The target is the GrdX protein from Acetomicrobium: MIIISNNQRVTSFFNENEKVIFVEGSPLRVLREAKKYVHIGYALYGHPLAGNDRLWVNPYRTVVLVGPYKTINSRSVVAIEESIERLCYCVSYFDMNPSRLDDYSLIDYELLISMFPMQEFLIEDEKEVLL

The starting binder is a nanobody: QVQLVESGGGLVQAGDSLRLSCAASGRTSSPYGLGWFRQAPGKERERVASIHVIIGKTDYADSVKGRFTISRDNAKRTLYLQMNTLKPEDTAVYYCAAIDPRKRYYWGQGTQVTVSS

Modelled complex:
Amino acid sequence: MIIISNNQRVTSFFNENEKVIFVEGSPLRVLREAKKYVHIGYALYGHPLAGNDRLWVNPYRTVVLVGPYKTINSRSVVAIEESIERLCYCVSYFDMNPSRLDDYSLIDYELLISMFPMQEFLIEDEKEVLL
Amino acid sequence: QVQLVESGGGLVQAGDSLRLSCAASGRTSSPYGLGWFRQAPGKERERVASIHVIIGKTDYADSVKGRFTISRDNAKRTLYLQMNTLKPEDTAVYYCAAIDPRKRYYWGQGTQVTVSS
């Protein structure tokens, strides 16, 4: 599993067993880094643009990848390429107000944590989170 | 496939300590949750202790709090359960478990712990 993020809250909370990649810059740089791994056989864990208001205002982004697999996941390729294209149109909308940055950082972190439920040992097999 | 193998079980007296180990072998997964479970004869399997790898949070059943400690050695890919002040009520088959990003559970074969008075 690989976690790629521009959010120091995410990258500083990590243990040494998981591969974490910190990326300086916008969410677009995070997606471009993730694209490199998708093209060598990693699959996206969830949609790279999933979440409430994270499409165009939250300056923080975290992407989770699993694998690598022997074959390239075509759904992940489509999802990452379309997400990069969409963010290219949204770059000017990232909210960089210093008074809100901590809240945005927390929102991105909480979205990451919600992808890994554990107090509920009920696993729905139809909830395949790989694209 | 990931295989989980428990060891360190046995027969001990009440008040003794015991350390269980769980080694992961085979194809590596990146589990986000690790835990110990136990099942006594005629009872349902219950959670004893767990680690959430991403959050770094540990959790314990009330019956073992203050006596049992879950830990792991990342370099050895090994999960531990330190069991102190053992009681006859702790007699069970102990299983290690992991949950991977696909939300699939992997179980070991179990190791017997028997605590005599």

The site combines hydrophobic target residues, including Met1, Phe13, Phe14, Phe116, Met118 and Phe121, with Tyr45, the acidic Glu120 and Glu126, and a loop from Val66 to Tyr69. Numbering runs sequentially along each chain, without an antibody scheme. All structures and binding effects here come from a model's assessment of predicted interfaces, not from measurements. Each mutant is compared with the baseline, the best design so far. Initially that is the starting nanobody, which the model cannot place reliably.

The first mutant, p.Ile54Trp, is predicted to bind about as well as the baseline. This CDR2 tryptophan lies against target Met1, Phe13, Phe14, Ile113 and Phe116. A broad aromatic ring suits such greasy surroundings, but it brings no clear gain and the baseline stays.

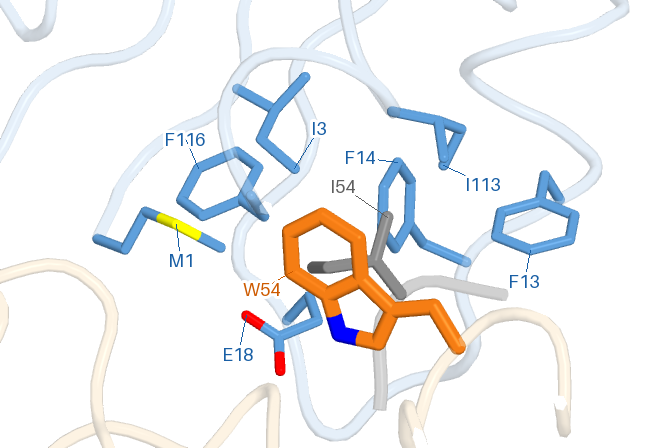
The p.Ile54Trp swap, with the old side chain gray, the new one orange, and target residues including Phe13, Phe14 and Phe116 blue. Dashes in these pictures mark polar contacts in a single prediction; some don't hold up in repeat predictions, and the text doesn't count them.

In CDR1, p.Tyr32Asn is predicted to be damaging. It trades an aromatic ring for a small polar amide, but neither version settles into a dependable pose, so contacts cannot explain the loss.

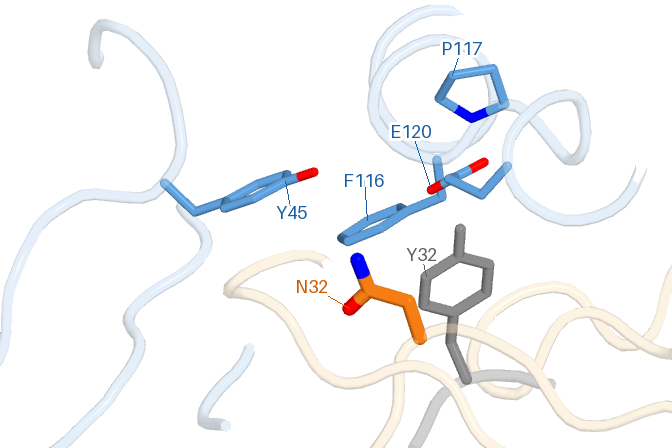
The p.Tyr32Asn swap beside target Tyr45, Phe116, Pro117 and Glu120.

With p.Ile55Gly/p.Lys103Tyr, the nanobody is less likely to bind, by the model. CDR2 loses a hydrophobic side chain while CDR3 exchanges a positive charge for a ring. The placement remains uncertain, and the two effects cannot be separated.

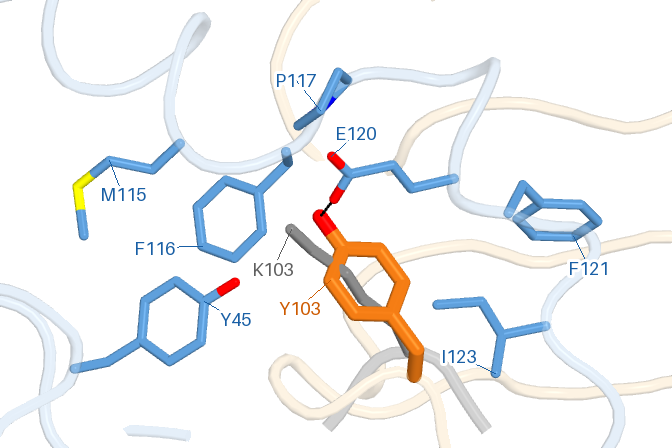
The p.Lys103Tyr swap with target Tyr45, Phe116, Glu120 and Phe121.

The mutant p.Leu34Val/p.Tyr105Lys is predicted to bind better. A defined pose emerges, in which Lys105 of CDR3 rests against target Phe121 and hydrogen-bonds to its backbone, while Val34 of CDR1 only grazes that residue. Lysine can do both jobs, having a hydrocarbon stem and an amine tip, though either swap could account for the gain. Both enter the baseline.

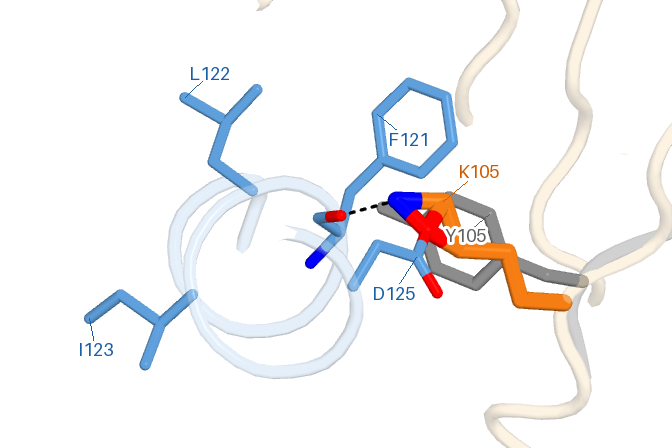
The p.Tyr105Lys swap near target Phe121, Leu122, Ile123 and Asp125.

Adding p.Tyr32Trp/p.Ile54Trp is predicted to be advantageous. The binder's Tyr32 contacts target Phe116 and Met118 and hydrogen-bonds to the Pro117 backbone; Trp32 spreads across all three and reaches Glu120. At binder position 54, tryptophan keeps target Met1, Phe14 and Phe116 while exchanging Ile3 and Leu112 for Phe13.

Elsewhere, binder Ser50 meets target Phe121, binder Pro101 moves from target Tyr45 and Val66 to Met1, and binder Ser30 loses its hydrogen bond to the Met1 backbone. The larger rings plausibly cover the hydrophobic surface more fully, but neither is tested alone on this background. Both are carried forward.

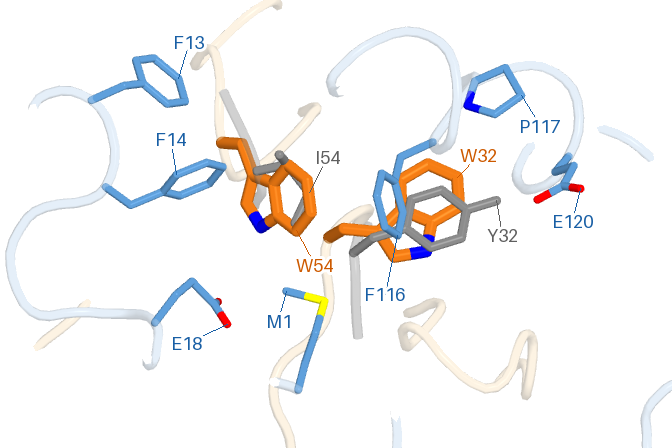
The p.Tyr32Trp/p.Ile54Trp swaps among target Met1, Phe13, Phe14, Phe116, Pro117 and Glu120.

The pair p.Trp32Ile/p.Ile51Gly is predicted to bind far worse, and the model no longer finds a reliable pose. Isoleucine probably cannot match the binder tryptophan's reach over target Phe116, Pro117, Met118 and Glu120. Binder Ile51 only brushes target Met118, but glycine there might loosen CDR2 itself.

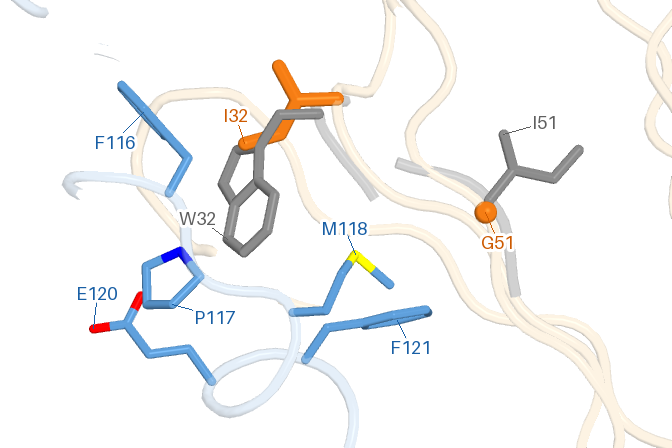
The p.Trp32Ile/p.Ile51Gly mutant laid onto the baseline pose, with target Phe116, Pro117, Met118, Glu120 and Phe121.

In CDR3, p.Arg102Gln/p.Lys103Asn makes binding much less likely, by the model. Binder Arg102 lies against target Val66 and Tyr69, whereas glutamine merely skims that loop. Binder Lys103 contacts target Tyr45 and forms a salt bridge with Glu120; asparagine instead hydrogen-bonds to Tyr45 and meets target Lys127. Shorter reach and the removal of two positive charges may both contribute.

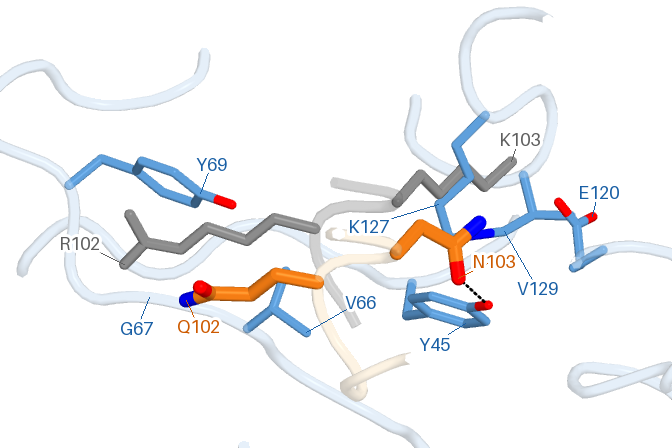
The p.Arg102Gln/p.Lys103Asn swaps with target Tyr45, Val66, Tyr69, Glu120 and Lys127.

On its own, p.Arg102Phe is predicted to bind worse. The ring keeps the arginine's contacts with target Val66 and Tyr69 and adds Gly67, so lost packing is not an evident cause. This binder position may prefer a charged, flexible side chain that can donate hydrogen bonds.

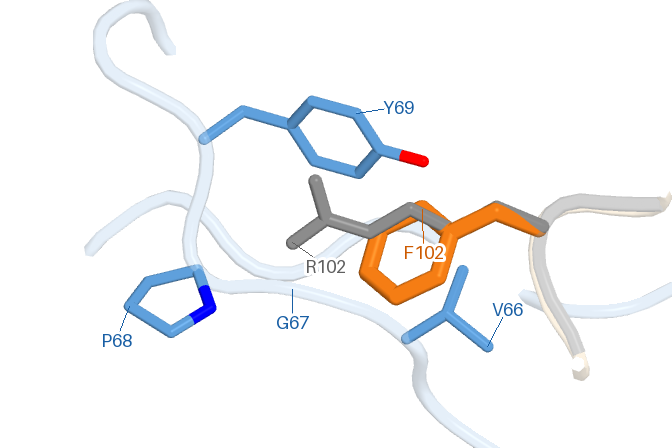
The p.Arg102Phe swap against target Val66, Gly67, Pro68 and Tyr69.

For p.His52Met/p.Arg104Phe, the prediction is severely damaging, with no trustworthy pose. In the baseline, His52 of CDR2 hydrogen-bonds to the target's Phe116 backbone and leans on Met118. Methionine cannot donate that bond, which offers one explanation. Binder Arg104 has no consistent partner in the baseline, but losing its charge could matter too.

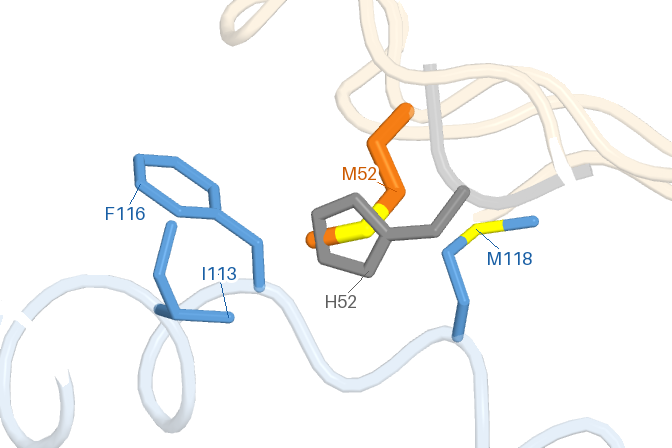
The p.His52Met swap beside target Ile113, Phe116 and Met118.

The mutant p.Ser30Lys/p.Lys103Arg is less likely to bind, by the model. Where binder Ser30 hardly reaches target Glu18, lysine contacts Asn17 and hydrogen-bonds to the Glu16 and Asn17 backbones. Binder Arg103 retains target Tyr45 and the Glu120 salt bridge, adding Val129 and a bond to the Lys127 backbone. These richer contacts do not explain the decline.

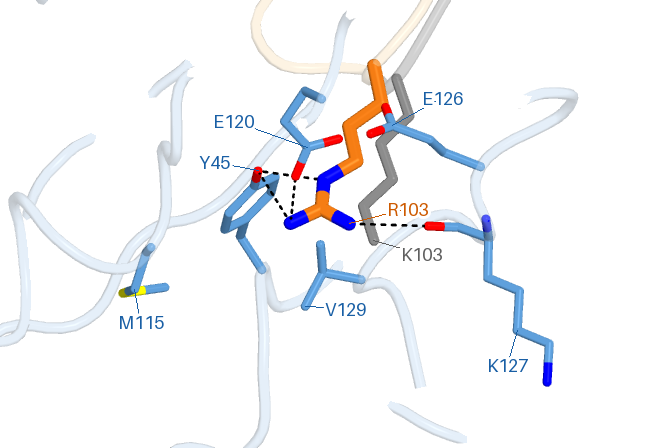
The p.Lys103Arg swap among target Tyr45, Glu120, Lys127 and Val129.

Weaker binding is predicted for p.Ser30Thr/p.Ala98Gly. Threonine in CDR1 sits more fully against target Glu18 than serine does, while CDR3 position 98 stays at the fringe of target Phe121 either way. The contacts show no obvious penalty; glycine may make the base of the loop too flexible.

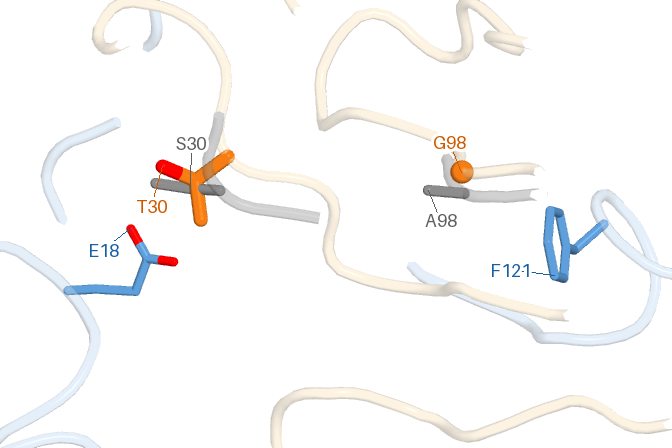
The p.Ser30Thr/p.Ala98Gly swaps with target Glu18 and Phe121.

Within CDR1, p.Trp32Gly/p.Val34Gln is predicted to be highly damaging, and the placement becomes uncertain. Glycine removes the entire ring that covers target Phe116, Pro117, Met118 and Glu120. Glutamine puts a polar group at binder position 34, which scarcely meets target Phe121 and usually points into a nanobody's core. Either change could be costly.

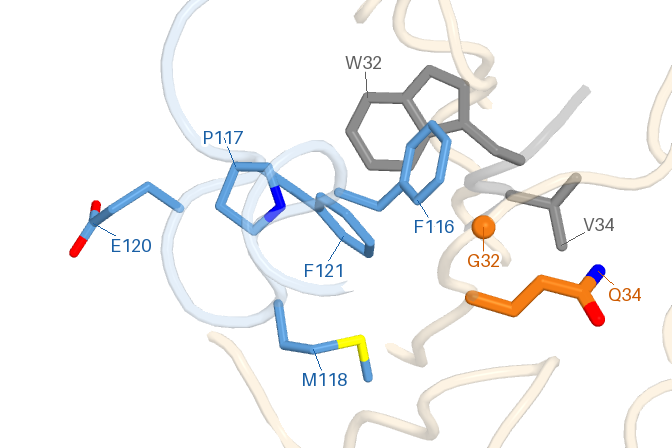
The p.Trp32Gly/p.Val34Gln swaps near target Phe116, Pro117, Met118, Glu120 and Phe121.

The combination p.Gly33Trp/p.Pro101Val is predicted to bind worse. Binder Trp33 presses on target Met118 and Phe121, which glycine hardly reaches, but its neighbor Trp32 loses Met118. In CDR3, Val101 keeps the proline's contact with target Met1 and adds Val66 and Phe116. Crowding between the tryptophans, or loss of proline's rigidity, may outweigh the extra packing.

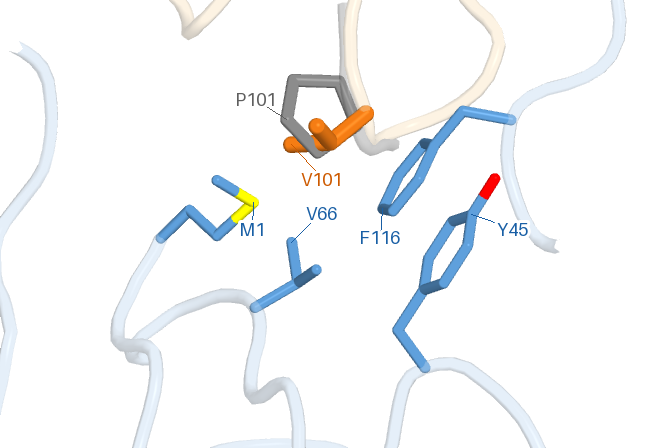
The p.Pro101Val swap with target Met1, Tyr45, Val66 and Phe116.

By the model, p.His52Phe/p.Pro101Val is far less likely to bind, and no reliable pose remains. Phenylalanine preserves a ring at binder position 52 but cannot hydrogen-bond to the target's Phe116 backbone. Both mutants that replace His52 fare very poorly, suggesting that this bond matters, although each carries a second swap.

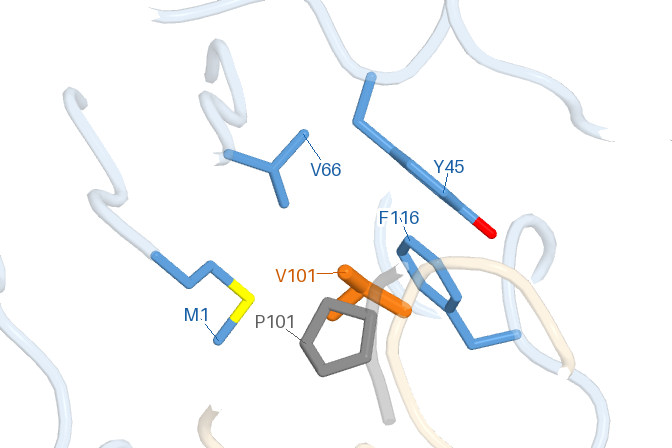
The p.Pro101Val swap in this mutant, beside target Met1, Tyr45, Val66 and Phe116.

The model predicts worse binding for p.Trp32Tyr/p.Arg102Phe. Binder Tyr32 contacts target Phe116 and bonds to the Pro117 backbone, but lacks tryptophan's packing with Met118 and Glu120. Binder Phe102 keeps target Val66 without Tyr69, and the backbone of binder Pro101 gains a bond to target Tyr45. Since p.Arg102Phe is unfavorable alone, the tyrosine's share is unclear.

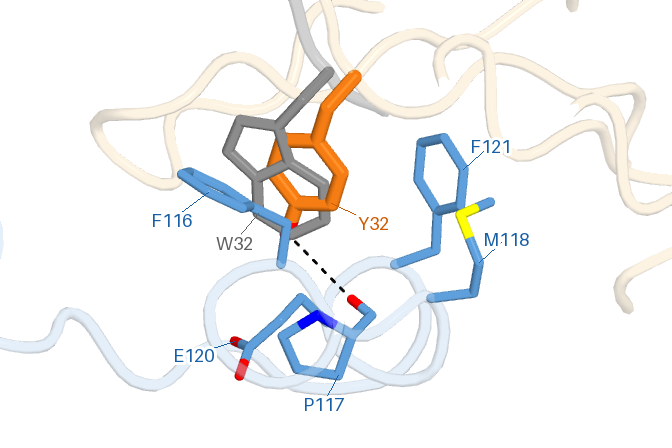
The p.Trp32Tyr swap against target Phe116, Pro117, Met118, Glu120 and Phe121.

In CDR3, p.Ala97Asn/p.Arg104Val is predicted to be damaging. Asparagine contacts target Phe121 as alanine does, binder Trp32 now reaches it too, and neither residue at binder position 104 has a steady partner. The contacts leave the result unexplained, though a polar amide beside a hydrophobic ring, or the lost charge, could be responsible.

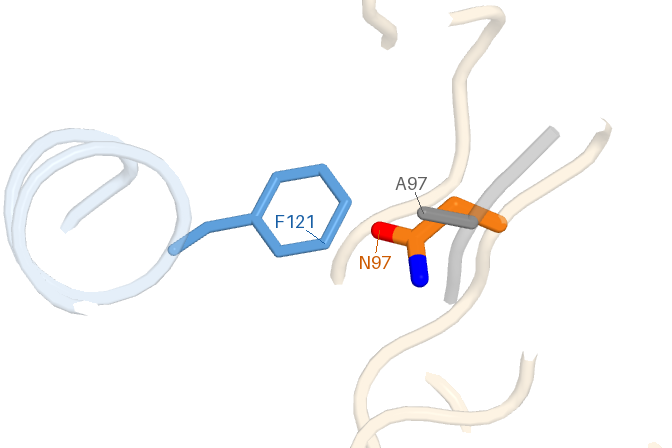
The p.Ala97Asn swap next to target Phe121.

The single swap p.Lys103Tyr is predicted to bind better and joins the baseline. It gives up lysine's contact with target Tyr45 and its salt bridge to Glu120, and the tyrosine finds no lasting partner. Meanwhile, binder Ser30 gains target Met1, and binder Trp32 trades packing against target Pro117 and Met118 for hydrogen bonds to the Phe116 and Pro117 backbones.

The benefit therefore seems indirect, perhaps a resettling of the loops. The earlier loss with this swap may reflect the accompanying p.Ile55Gly or the different background.

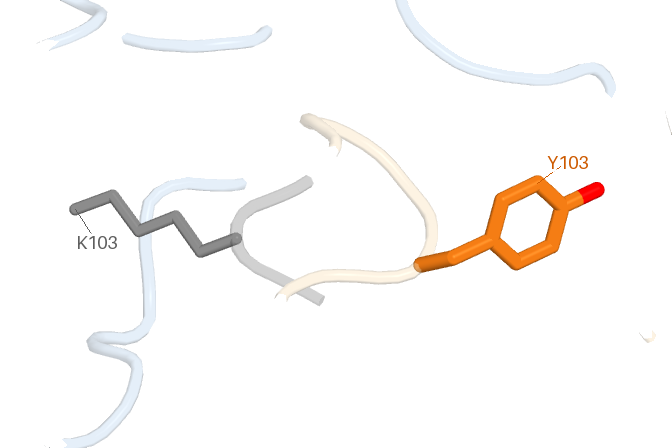
The p.Lys103Tyr swap, with the old binder laid onto the new pose and no target residue close enough to draw.

The best design overall carries p.Tyr32Trp/p.Leu34Val/p.Ile54Trp/p.Lys103Tyr/p.Tyr105Lys. It is predicted to bind far better than the starting nanobody, with moderate confidence in the modelled interface.

Its sequence is: QVQLVESGGGLVQAGDSLRLSCAASGRTSSPWGVGWFRQAPGKERERVASIHVWIGKTDYADSVKGRFTISRDNAKRTLYLQMNTLKPEDTAVYYCAAIDPRYRKYWGQGTQVTVSS

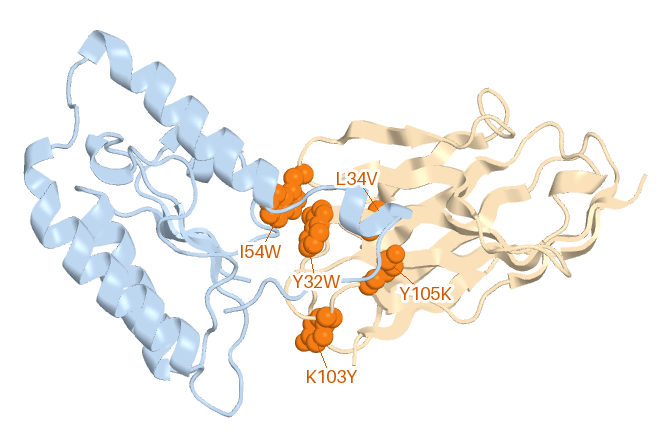
The whole final complex, with the target pale blue, the binder pale orange, and side chains that differ from the start as orange spheres.

For this target, the predictions favor aromatic cover of the hydrophobic surface together with hydrogen bonds to exposed backbone. Binder Trp54 covers target Met1, Phe13, Phe14 and Phe116, with binder Ile55 alongside on target Ile113. Binder Trp32 and His52 both bond to the target's Phe116 backbone, so rings that can donate a hydrogen bond appear to suit those positions. Target Phe121 is surrounded by binder Phe37, Ser50, Ala97, Ile99 and Lys105, the lysine also bonding to its backbone.

In CDR3, the favored arrangement is a rigid Pro101 with long, positive side chains at 102 and 104. Binder Arg102 follows the target's Val66 to Tyr69 loop and bonds to the Pro68 backbone. Binder Arg104, previously without a steady partner, ends up hydrogen-bonding to target Tyr45 and forming salt bridges with Glu120 and Glu126. Between the two arginines, tyrosine is preferred to lysine despite making no steady contact.

The predictions argue against phenylalanine at binder position 102 and, with less certainty because the swaps come in pairs, against shrinking Trp32, replacing His52 or Pro101, making position 104 hydrophobic, or introducing glycines into the loops. Extra contacts alone are a poor guide: several mutants touch more of the target and are still predicted to bind worse.